# Nanobody substitutions against a DUF4406 protein

The target was a DUF4406 domain-containing protein from Bacteroidales.

Target sequence: MKWYISGKISGLPTDQVTAKFQQAEQQIRAFGHEPVNPINNGLGSEASWNEHLVADVALLLECDAIYLLKDWGDSRGSRIEANIAEECGLQIVHQPEYATYESRM

Starting nanobody, numbered sequentially: EVQLVESGGGVVQPGGSLRLSCAASGFTVSAVDMYWYRQAAGIERELIASILRDGSTNYVDSVKGRFTISRDNSENTMYLQMNSLRAEDTGLYYCAALLRVPGTNTLFFYWGQGTLVTVSS

The predicted pose of the binder on its target:
């Protein structure tokens, strides 16, 4: 199945965003599914936020599921994508929590 | 209520074998994607094997040819057969299932508490 990666991009360093989405790709492949990474949606820096959103929604709607990264709730774009996925009947998969990065006693 | 209970861990010498069990309740093991993870001290929990509801299996390279994931639908239990064990296989082993939240399109990972495997001479 194809899984669209959705998470926070705006307000983060480019190298951190790239690494975060590449890690998500590896996780999805390990789950036995095909990742769709929207980071390279073909639009340049002059494209508006809305133009990026339209391109990303087009990729999303080609997928069977949305893979919501841990920070998705802090991203307006990711919240919109999650709502579209829900209303269009895509599966919604939350990125699992790992103890050594996020857990505290 | 959904529960996953791992068992079968223990202390074994290098080259030895263990079979881990994951007894499931609250869902049918053949109806969902299921996974084995392991966690060594100070390291992020890693996926090592999967069995999808269509019966297909996947393994990470470090365990291919040594570990076999399987399930027994009559006992509602998933297994991990571990052969040719090495010191680097030492860790806490978790089973997980990707389950749908009732009434939604949402899937969550549900985890067992883990079973400890120690490989030492």
């Amino acid at each position: 199945m194809k899984w669209y990666i959705s998470g926070k991009i705006s307000g983060l360093p480019t190298d951190q965003v790239t690494a975060k989405f590449q890690q998500a790709e590896q996780q999805i492949r390990a789950f036995g599914h095909e990742p769709v990474n929207p980071i390279n949606n073909g639009l340049g820096s002059e494209a508006s936020w809305n133009e990026h959103l339209v391109a990303d929604v087009a990729l999303l709607l080609e997928c069977d599921a949305i893979y919501l990264l841990k920070d998705w709730g802090d991203s307006r774009g990711s919240r919109i994508e999650a709502n579209i996925a829900e209303e269009c009947g895509l599966q919604i998969v939350h990125q699992p929590e790992y103890a050594t990065y996020e857990s505290r006693m | 209520e959904v529960q996953l209970v791992e068992s079968g861990g223990g202390v074994v010498q290098p080259g030895g074998s263990l079979r881990l069990s994951c007894a499931a309740s609250g869902f049918t093991v053949s109806a969902v994607d299921m996974y084995w993870y392991r966690q060594a001290a100070g390291i992020e929990r890693e996926l090592i094997a999967s069995i999808l509801r269509d019966g297909s299996t996947n393994y990470v390279d470090s365990v291919k040819g040594r570990f076999t994931i399987s399930r027994d639908n009559s006992e509602n239990t998933m297994y991990l057969q571990m052969n040719s064990l090495r010191a680097e296989d030492t860790g806490l082993y978790y089973c997980a299932a990707l389950l749908r939240v009732p009434g939604t399109n949402t899937l969550f990972f549900y985890w067992g508490q883990g079973t400890l495997v120690t490989v030492s001479s």

All structures were computer-generated, and all binding effects were predicted from them rather than measured.

## The CDR1 and CDR3 loops

Candidate 1 changed D to T at position 33, in the binder's CDR1. It was predicted to bind less strongly than the starting design, which remained the reference, meaning the best design so far. D33 had only grazed target H33, and the variant could not be placed reliably. A carboxylate may have suited the nearby histidine better than a neutral side chain did.

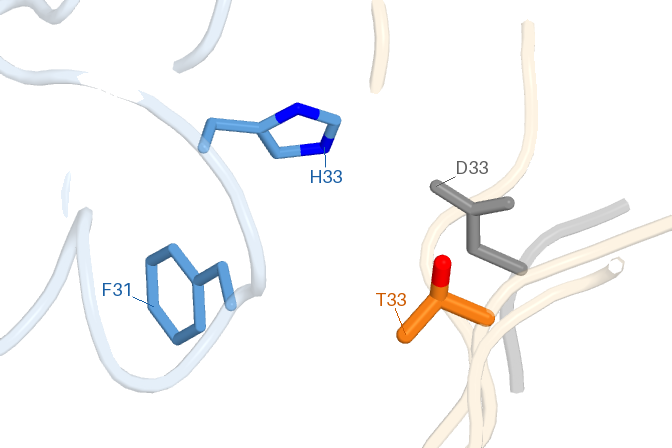
D to T at position 33, with the old side chain gray, the new one orange, and target F31 and H33 blue. These views use one predicted model apiece and draw its polar contacts as dashes; the text counts only contacts that most of the models share.

Candidate 2 changed N to W at position 105 and L to M at position 107, both in CDR3. In the model, it engaged the target less strongly than the reference did. Both original residues had formed backbone hydrogen bonds with target I92, part of a strand, and N105 had also bonded to the backbone of target L90. Bulky tryptophan may have disturbed this pairing, but no dependable structure emerged and neither substitution was isolated.

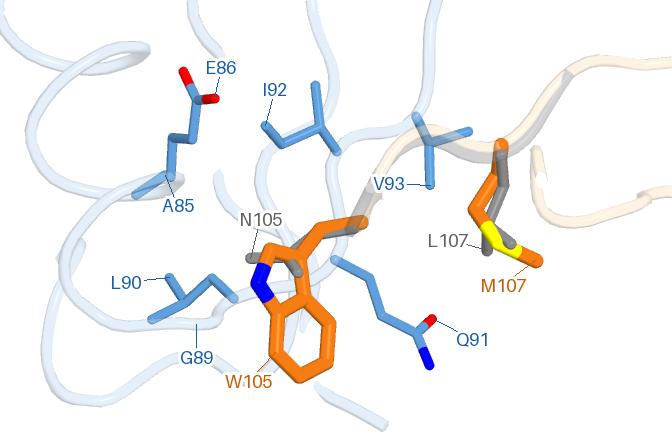
N to W at position 105 and L to M at position 107, near target L90, Q91 and I92.

Candidate 3 spanned all three CDRs: Y to V at position 35, R to H at position 53, L to I at position 98 and F to Y at position 109. It underperformed the reference in predicted binding. Binder Y35 and F109 had both rested against target F31, so shrinking one and adding a hydroxyl to the other may have spoiled a hydrophobic cluster. The new arrangement was too uncertain to confirm this.

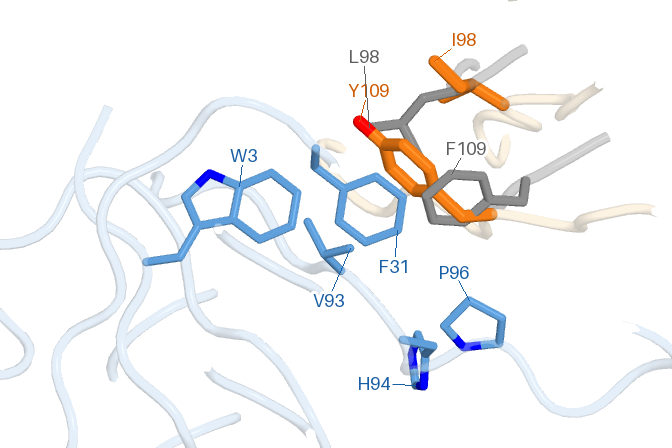
F to Y at position 109 and L to I at position 98, near target W3, F31, V93 and P96.

Candidate 4 changed L to F at position 107, which appeared to enhance modelled binding, and it became the reference. Like leucine, the ring lay against target Q91 and V93, but its backbone pairing extended from target I92 to H94. Binder N105 gained a hydrogen bond to the backbone of target G89, and binder W111 met target P96. The larger side chain may have seated CDR3 more fully along the strand.

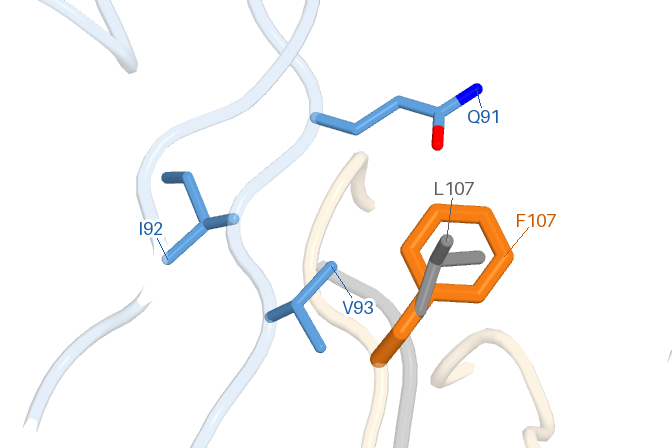
L to F at position 107, beside target Q91, I92 and V93.

Candidate 5 changed D to S at position 33 and F to I at position 108, in CDR3. It was expected to bind less strongly than the reference. Serine lost the faint contact with target H33, while isoleucine still leaned on target H94. The newly gained contacts of binder N105 and W111 disappeared, although neither substitution could be singled out as the cause.

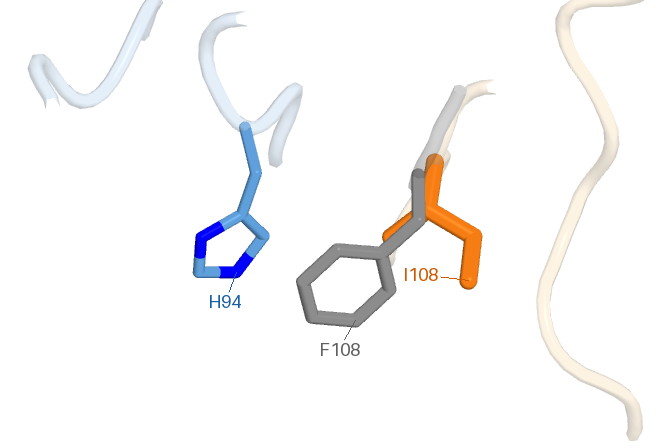
F to I at position 108, beside target H94.

Candidate 6 changed Y to W at position 35 and F to T at position 108. It was computed to engage the target about as strongly as the reference, which was retained. Tryptophan stayed against target F31 and added a hydrogen bond to its backbone, and binder L52 reached target H33. Threonine let go of target H94, and binder N105 and F107 lost some contacts. Gains and losses may have cancelled.

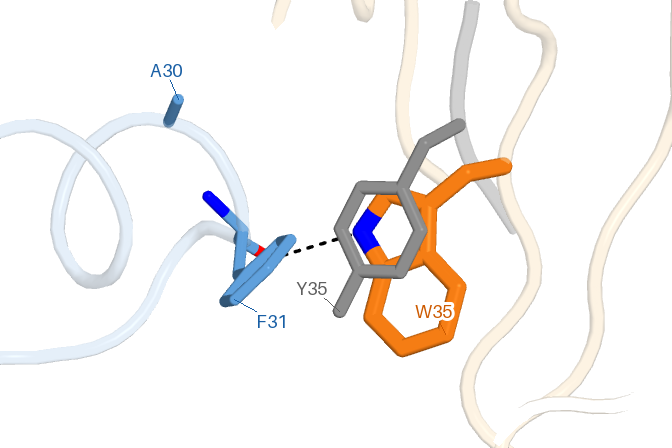
Y to W at position 35, beside target A30 and F31.

## CDR2 at the end of a target helix

Candidate 7 changed S to M at position 50, in CDR2. This binder fell short of the reference in predicted binding. Serine had sat just within reach of target A30 and F31, whereas methionine only brushed G32. Binder L47 came away from target F31, and binder L98 from target V93, suggesting that the longer side chain pushed the surfaces apart.

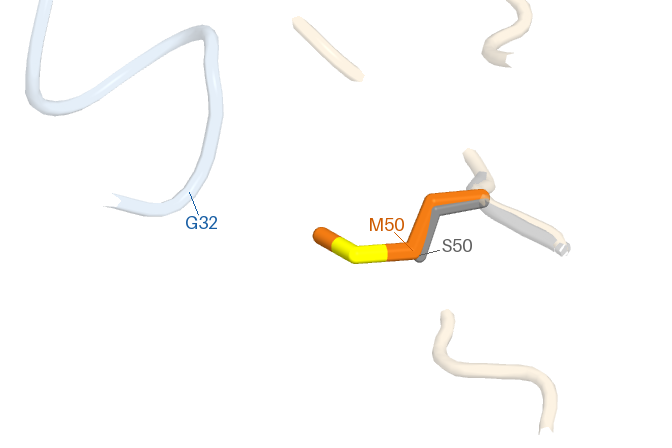
S to M at position 50, near target G32, with the old binder laid onto the new pose.

## CDR3 along the target strand

Candidate 8 changed R to P at position 53, in CDR2, along with V to I at position 101, F to P at position 108 and F to L at position 109, in CDR3. The combination appeared to improve computed binding and became the reference.

Binder positions 53 and 101 made no lasting contact before or after. P108 gave up target H94, while L109 preserved the hydrophobic contacts with target F31 and P96. Binder F107 lost target V93 and H94, and binder N105 its bond to target G89. In exchange, framework Y37 hydrogen-bonded to target Y98, framework E44 settled against that tyrosine, and binder L52 met target H33. The benefit may have come from this redistribution, but no single substitution could be credited.

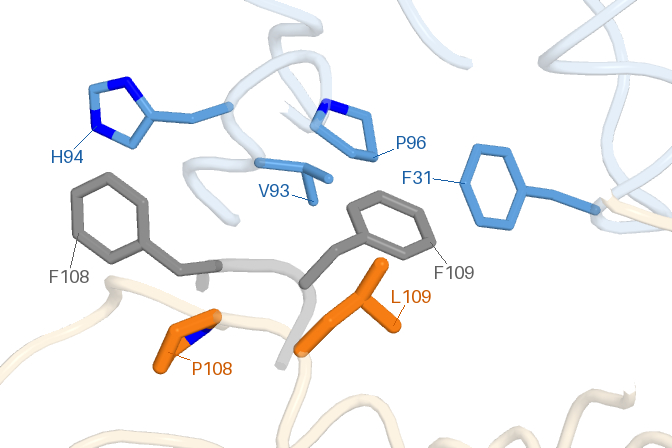
F to L at position 109 and F to P at position 108, near target F31, V93, H94 and P96.

Candidate 9 changed L to K at position 109. It was predicted to bind far less strongly than the reference. Leucine had lain against the nonpolar rings of target F31 and P96, and the lysine variant yielded no trustworthy complex. Burying a charge there probably cost hydration without supplying a partner.

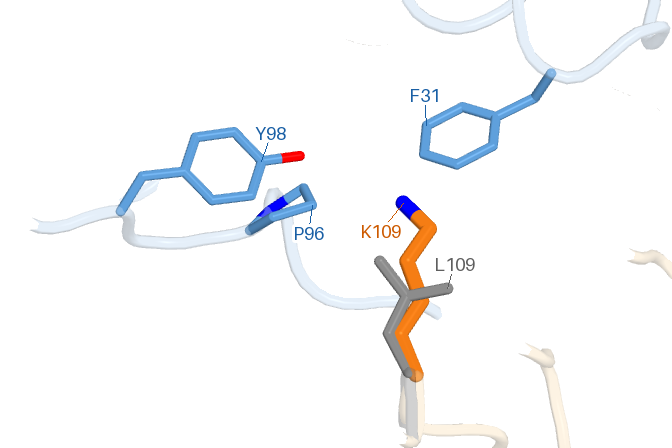
L to K at position 109, laid onto the earlier design's pose near target F31, P96 and Y98.

Candidate 10 changed F to Y at position 107. In the model, it engaged the target about as strongly as the reference did, and it was not carried forward. Either ring lay against target Q91, with the backbone paired to target I92, so the hydroxyl seemed tolerated but unhelpful.

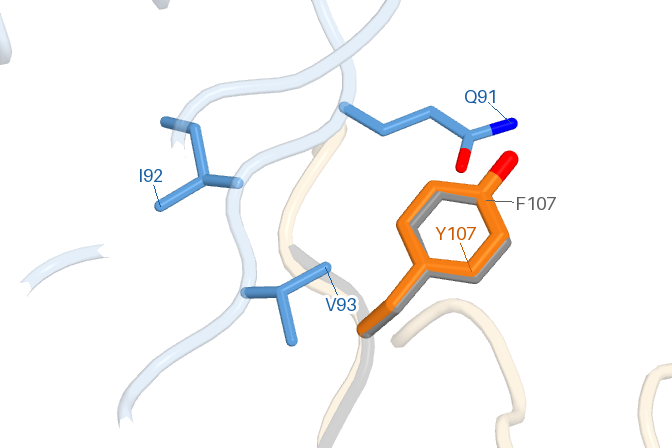
F to Y at position 107, beside target Q91, I92 and V93.

Candidate 11 changed F to Q at position 107. It fell far below the reference in predicted binding. Glutamine kept the contacts with target Q91 and I92, but binder L98 separated from target V93. This only partly explained so large a drop; a polar amide may have supported the neighbouring hydrophobic packing poorly.

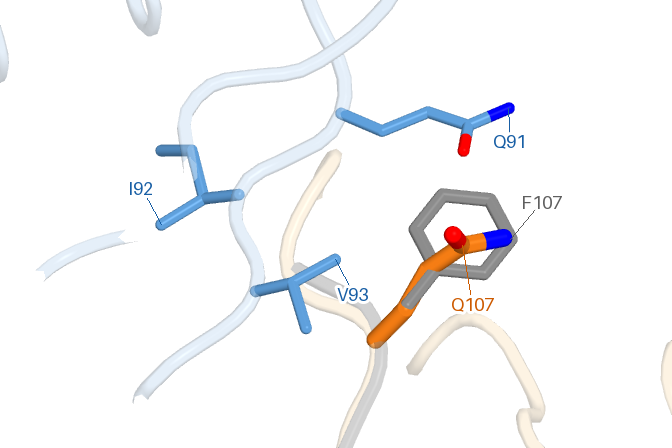
F to Q at position 107, beside target Q91, I92 and V93.

Candidate 12 changed F to L at position 107, restoring the starting residue. This appeared to enhance modelled binding, and the variant became the reference. The contacts with target Q91 and I92 were unchanged and did not explain the gain. Phenylalanine had been preferred in candidate 4, but its extra backbone bond had since vanished, so the best side chain here apparently depended on the surrounding sequence.

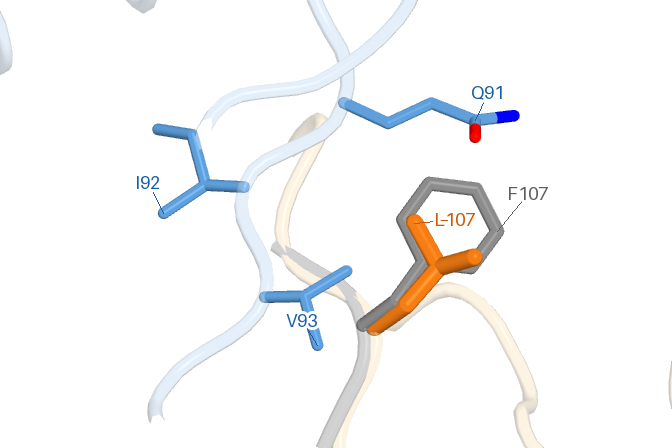
F to L at position 107, beside target Q91, I92 and V93.

## The surfaces around target F31 and I92

Candidate 13 changed L to I at position 52 and N to V at position 58, both in CDR2. It was predicted to bind more strongly and became the reference. Isoleucine covered target G32 and H33 as leucine had, while binder position 58 moved from target G32 to A30, whose methyl group plausibly suited valine. Binder Y35 lost a hydrogen bond to the backbone of target F31, and binder L109 lost contact with that residue. The gain belonged to the pair, since neither substitution was tested alone.

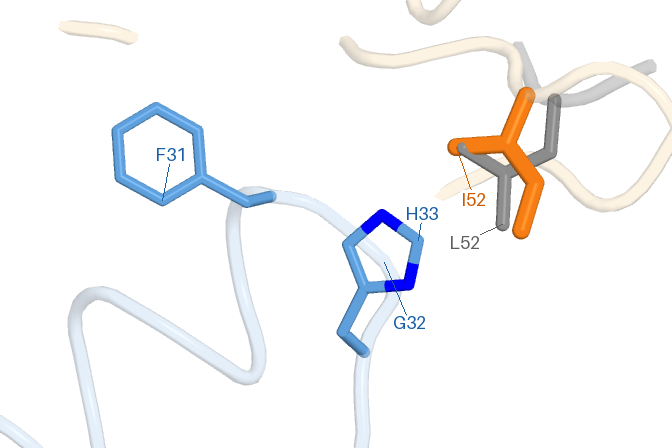
L to I at position 52, beside target F31, G32 and H33.

Candidate 14 changed N to Y at position 105. It was computed to engage the target less strongly than the reference did. Tyrosine kept the contacts with target G89 and I92 but lost asparagine's hydrogen bonds to the backbone of target E86 and L90. Binder E44 also left target Y98. The short amide probably reached backbone groups that a long ring could not satisfy.

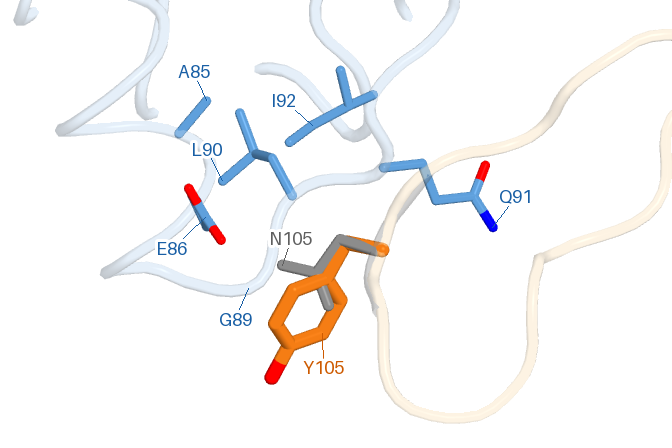
N to Y at position 105, near target E86, G89, L90 and I92.

Candidate 15 changed Y to A at position 35 and L to I at position 98. It greatly underperformed the reference in predicted binding. Binder Y35 had covered target F31, and binder L98 had covered target W3 and V93. The variant's placement was unresolved, so the missing ring, the altered branching or both could have been responsible.

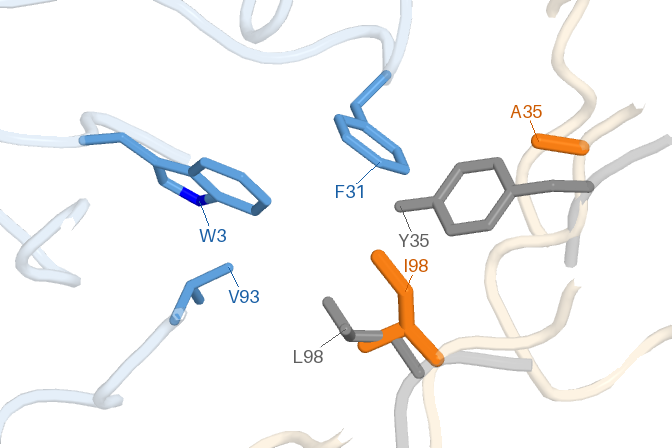
L to I at position 98 and Y to A at position 35, near target W3, F31 and V93.

Candidate 16 changed I to L at position 52, V to N at position 58, R to K at position 100 and N to R at position 105. Together they appeared to impair modelled binding severely. The reverted CDR2 residues loosened their hold on target A30 and H33, although binder Y35 and L109 regained their lost contacts with target F31. Binder K100 merely skimmed target Q91. Arginine lay along the target loop without asparagine's hydrogen bonds to E86 and L90, a loss that probably compounded the cost of undoing candidate 13.

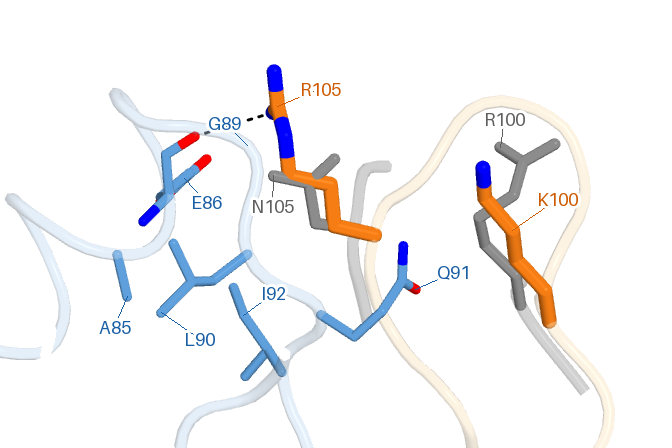
N to R at position 105 and R to K at position 100, near target E86, L90, Q91 and I92.

Candidate 17 changed S to L at position 50. It was expected to bind far less strongly than the reference. By this stage serine was hydrogen-bonded to the backbone of target A30 and tucked against F31. The variant had no reliable placement, but leucine lacked the hydroxyl and, like methionine earlier, was probably too large.

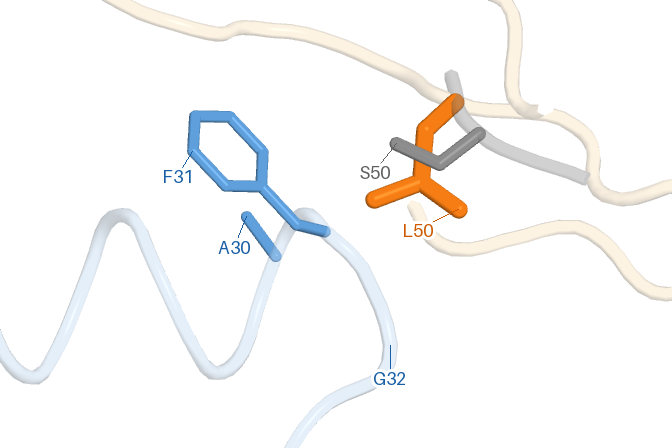
S to L at position 50, beside target A30, F31 and G32.

Candidate 18 changed Y to Q at position 35, S to M at position 50, T to V at position 106 and L to Y at position 107. In the prediction, it engaged the target far less strongly than the reference did. No convincing complex emerged. Binder T106 had made only glancing contact with target I92 and H94, and tyrosine at position 107 had earlier matched phenylalanine, though leucine beat the latter. Suspicion therefore fell mainly on the substitutions facing target F31, especially the methionine, which had been unfavorable alone.

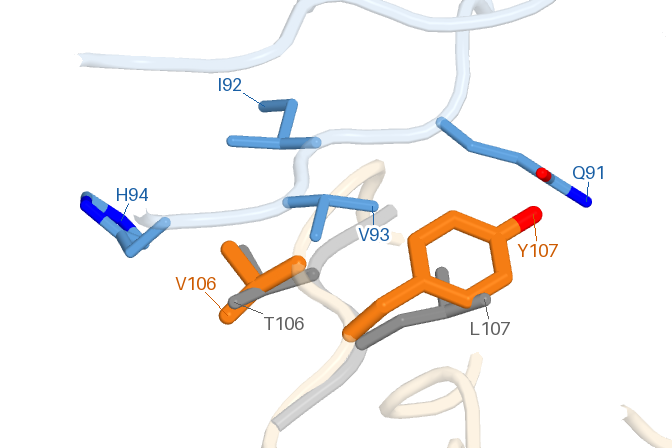
L to Y at position 107 and T to V at position 106, laid onto the earlier design's pose near target Q91 to H94.

## The whole interface

Candidate 13 was the best design overall, with a confidently modelled interface and far better predicted binding than the start. It carried I52, P53, V58, I101, P108 and L109, while position 107 had returned to leucine.

Final sequence: EVQLVESGGGVVQPGGSLRLSCAASGFTVSAVDMYWYRQAAGIERELIASIIPDGSTVYVDSVKGRFTISRDNSENTMYLQMNSLRAEDTGLYYCAALLRIPGTNTLPLYWGQGTLVTVSS

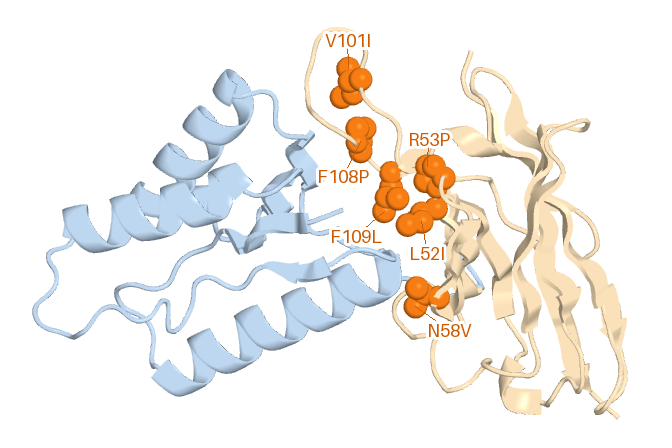
The final complex, with the target pale blue, the binder pale orange and the side chains that differ from the start as orange spheres.

Around target A30 to H33, the predictions favored a binder with an aromatic residue at position 35, a small hydrogen-bonding serine at 50, and the nonpolar pair I52 and V58. Binder D33 hydrogen-bonded to target H33. The framework, which was never varied, also contributed: L47 covered target A30 and F31, while Y37, E44, R45 and W111 gathered around target Y98.

In CDR3, they favored backbone pairing with target I92 and an asparagine at position 105 to bond with the adjoining backbone. Leucines served at binder position 98 against target W3 and V93, at 107 against target Q91, and at 109 against target P96, although the choice between leucine and phenylalanine at 107 depended on context. The predictions argued against bulk at binder positions 50 and 105, glutamine at 107 and lysine at 109, and, from combined substitutions only, against removing the ring at 35.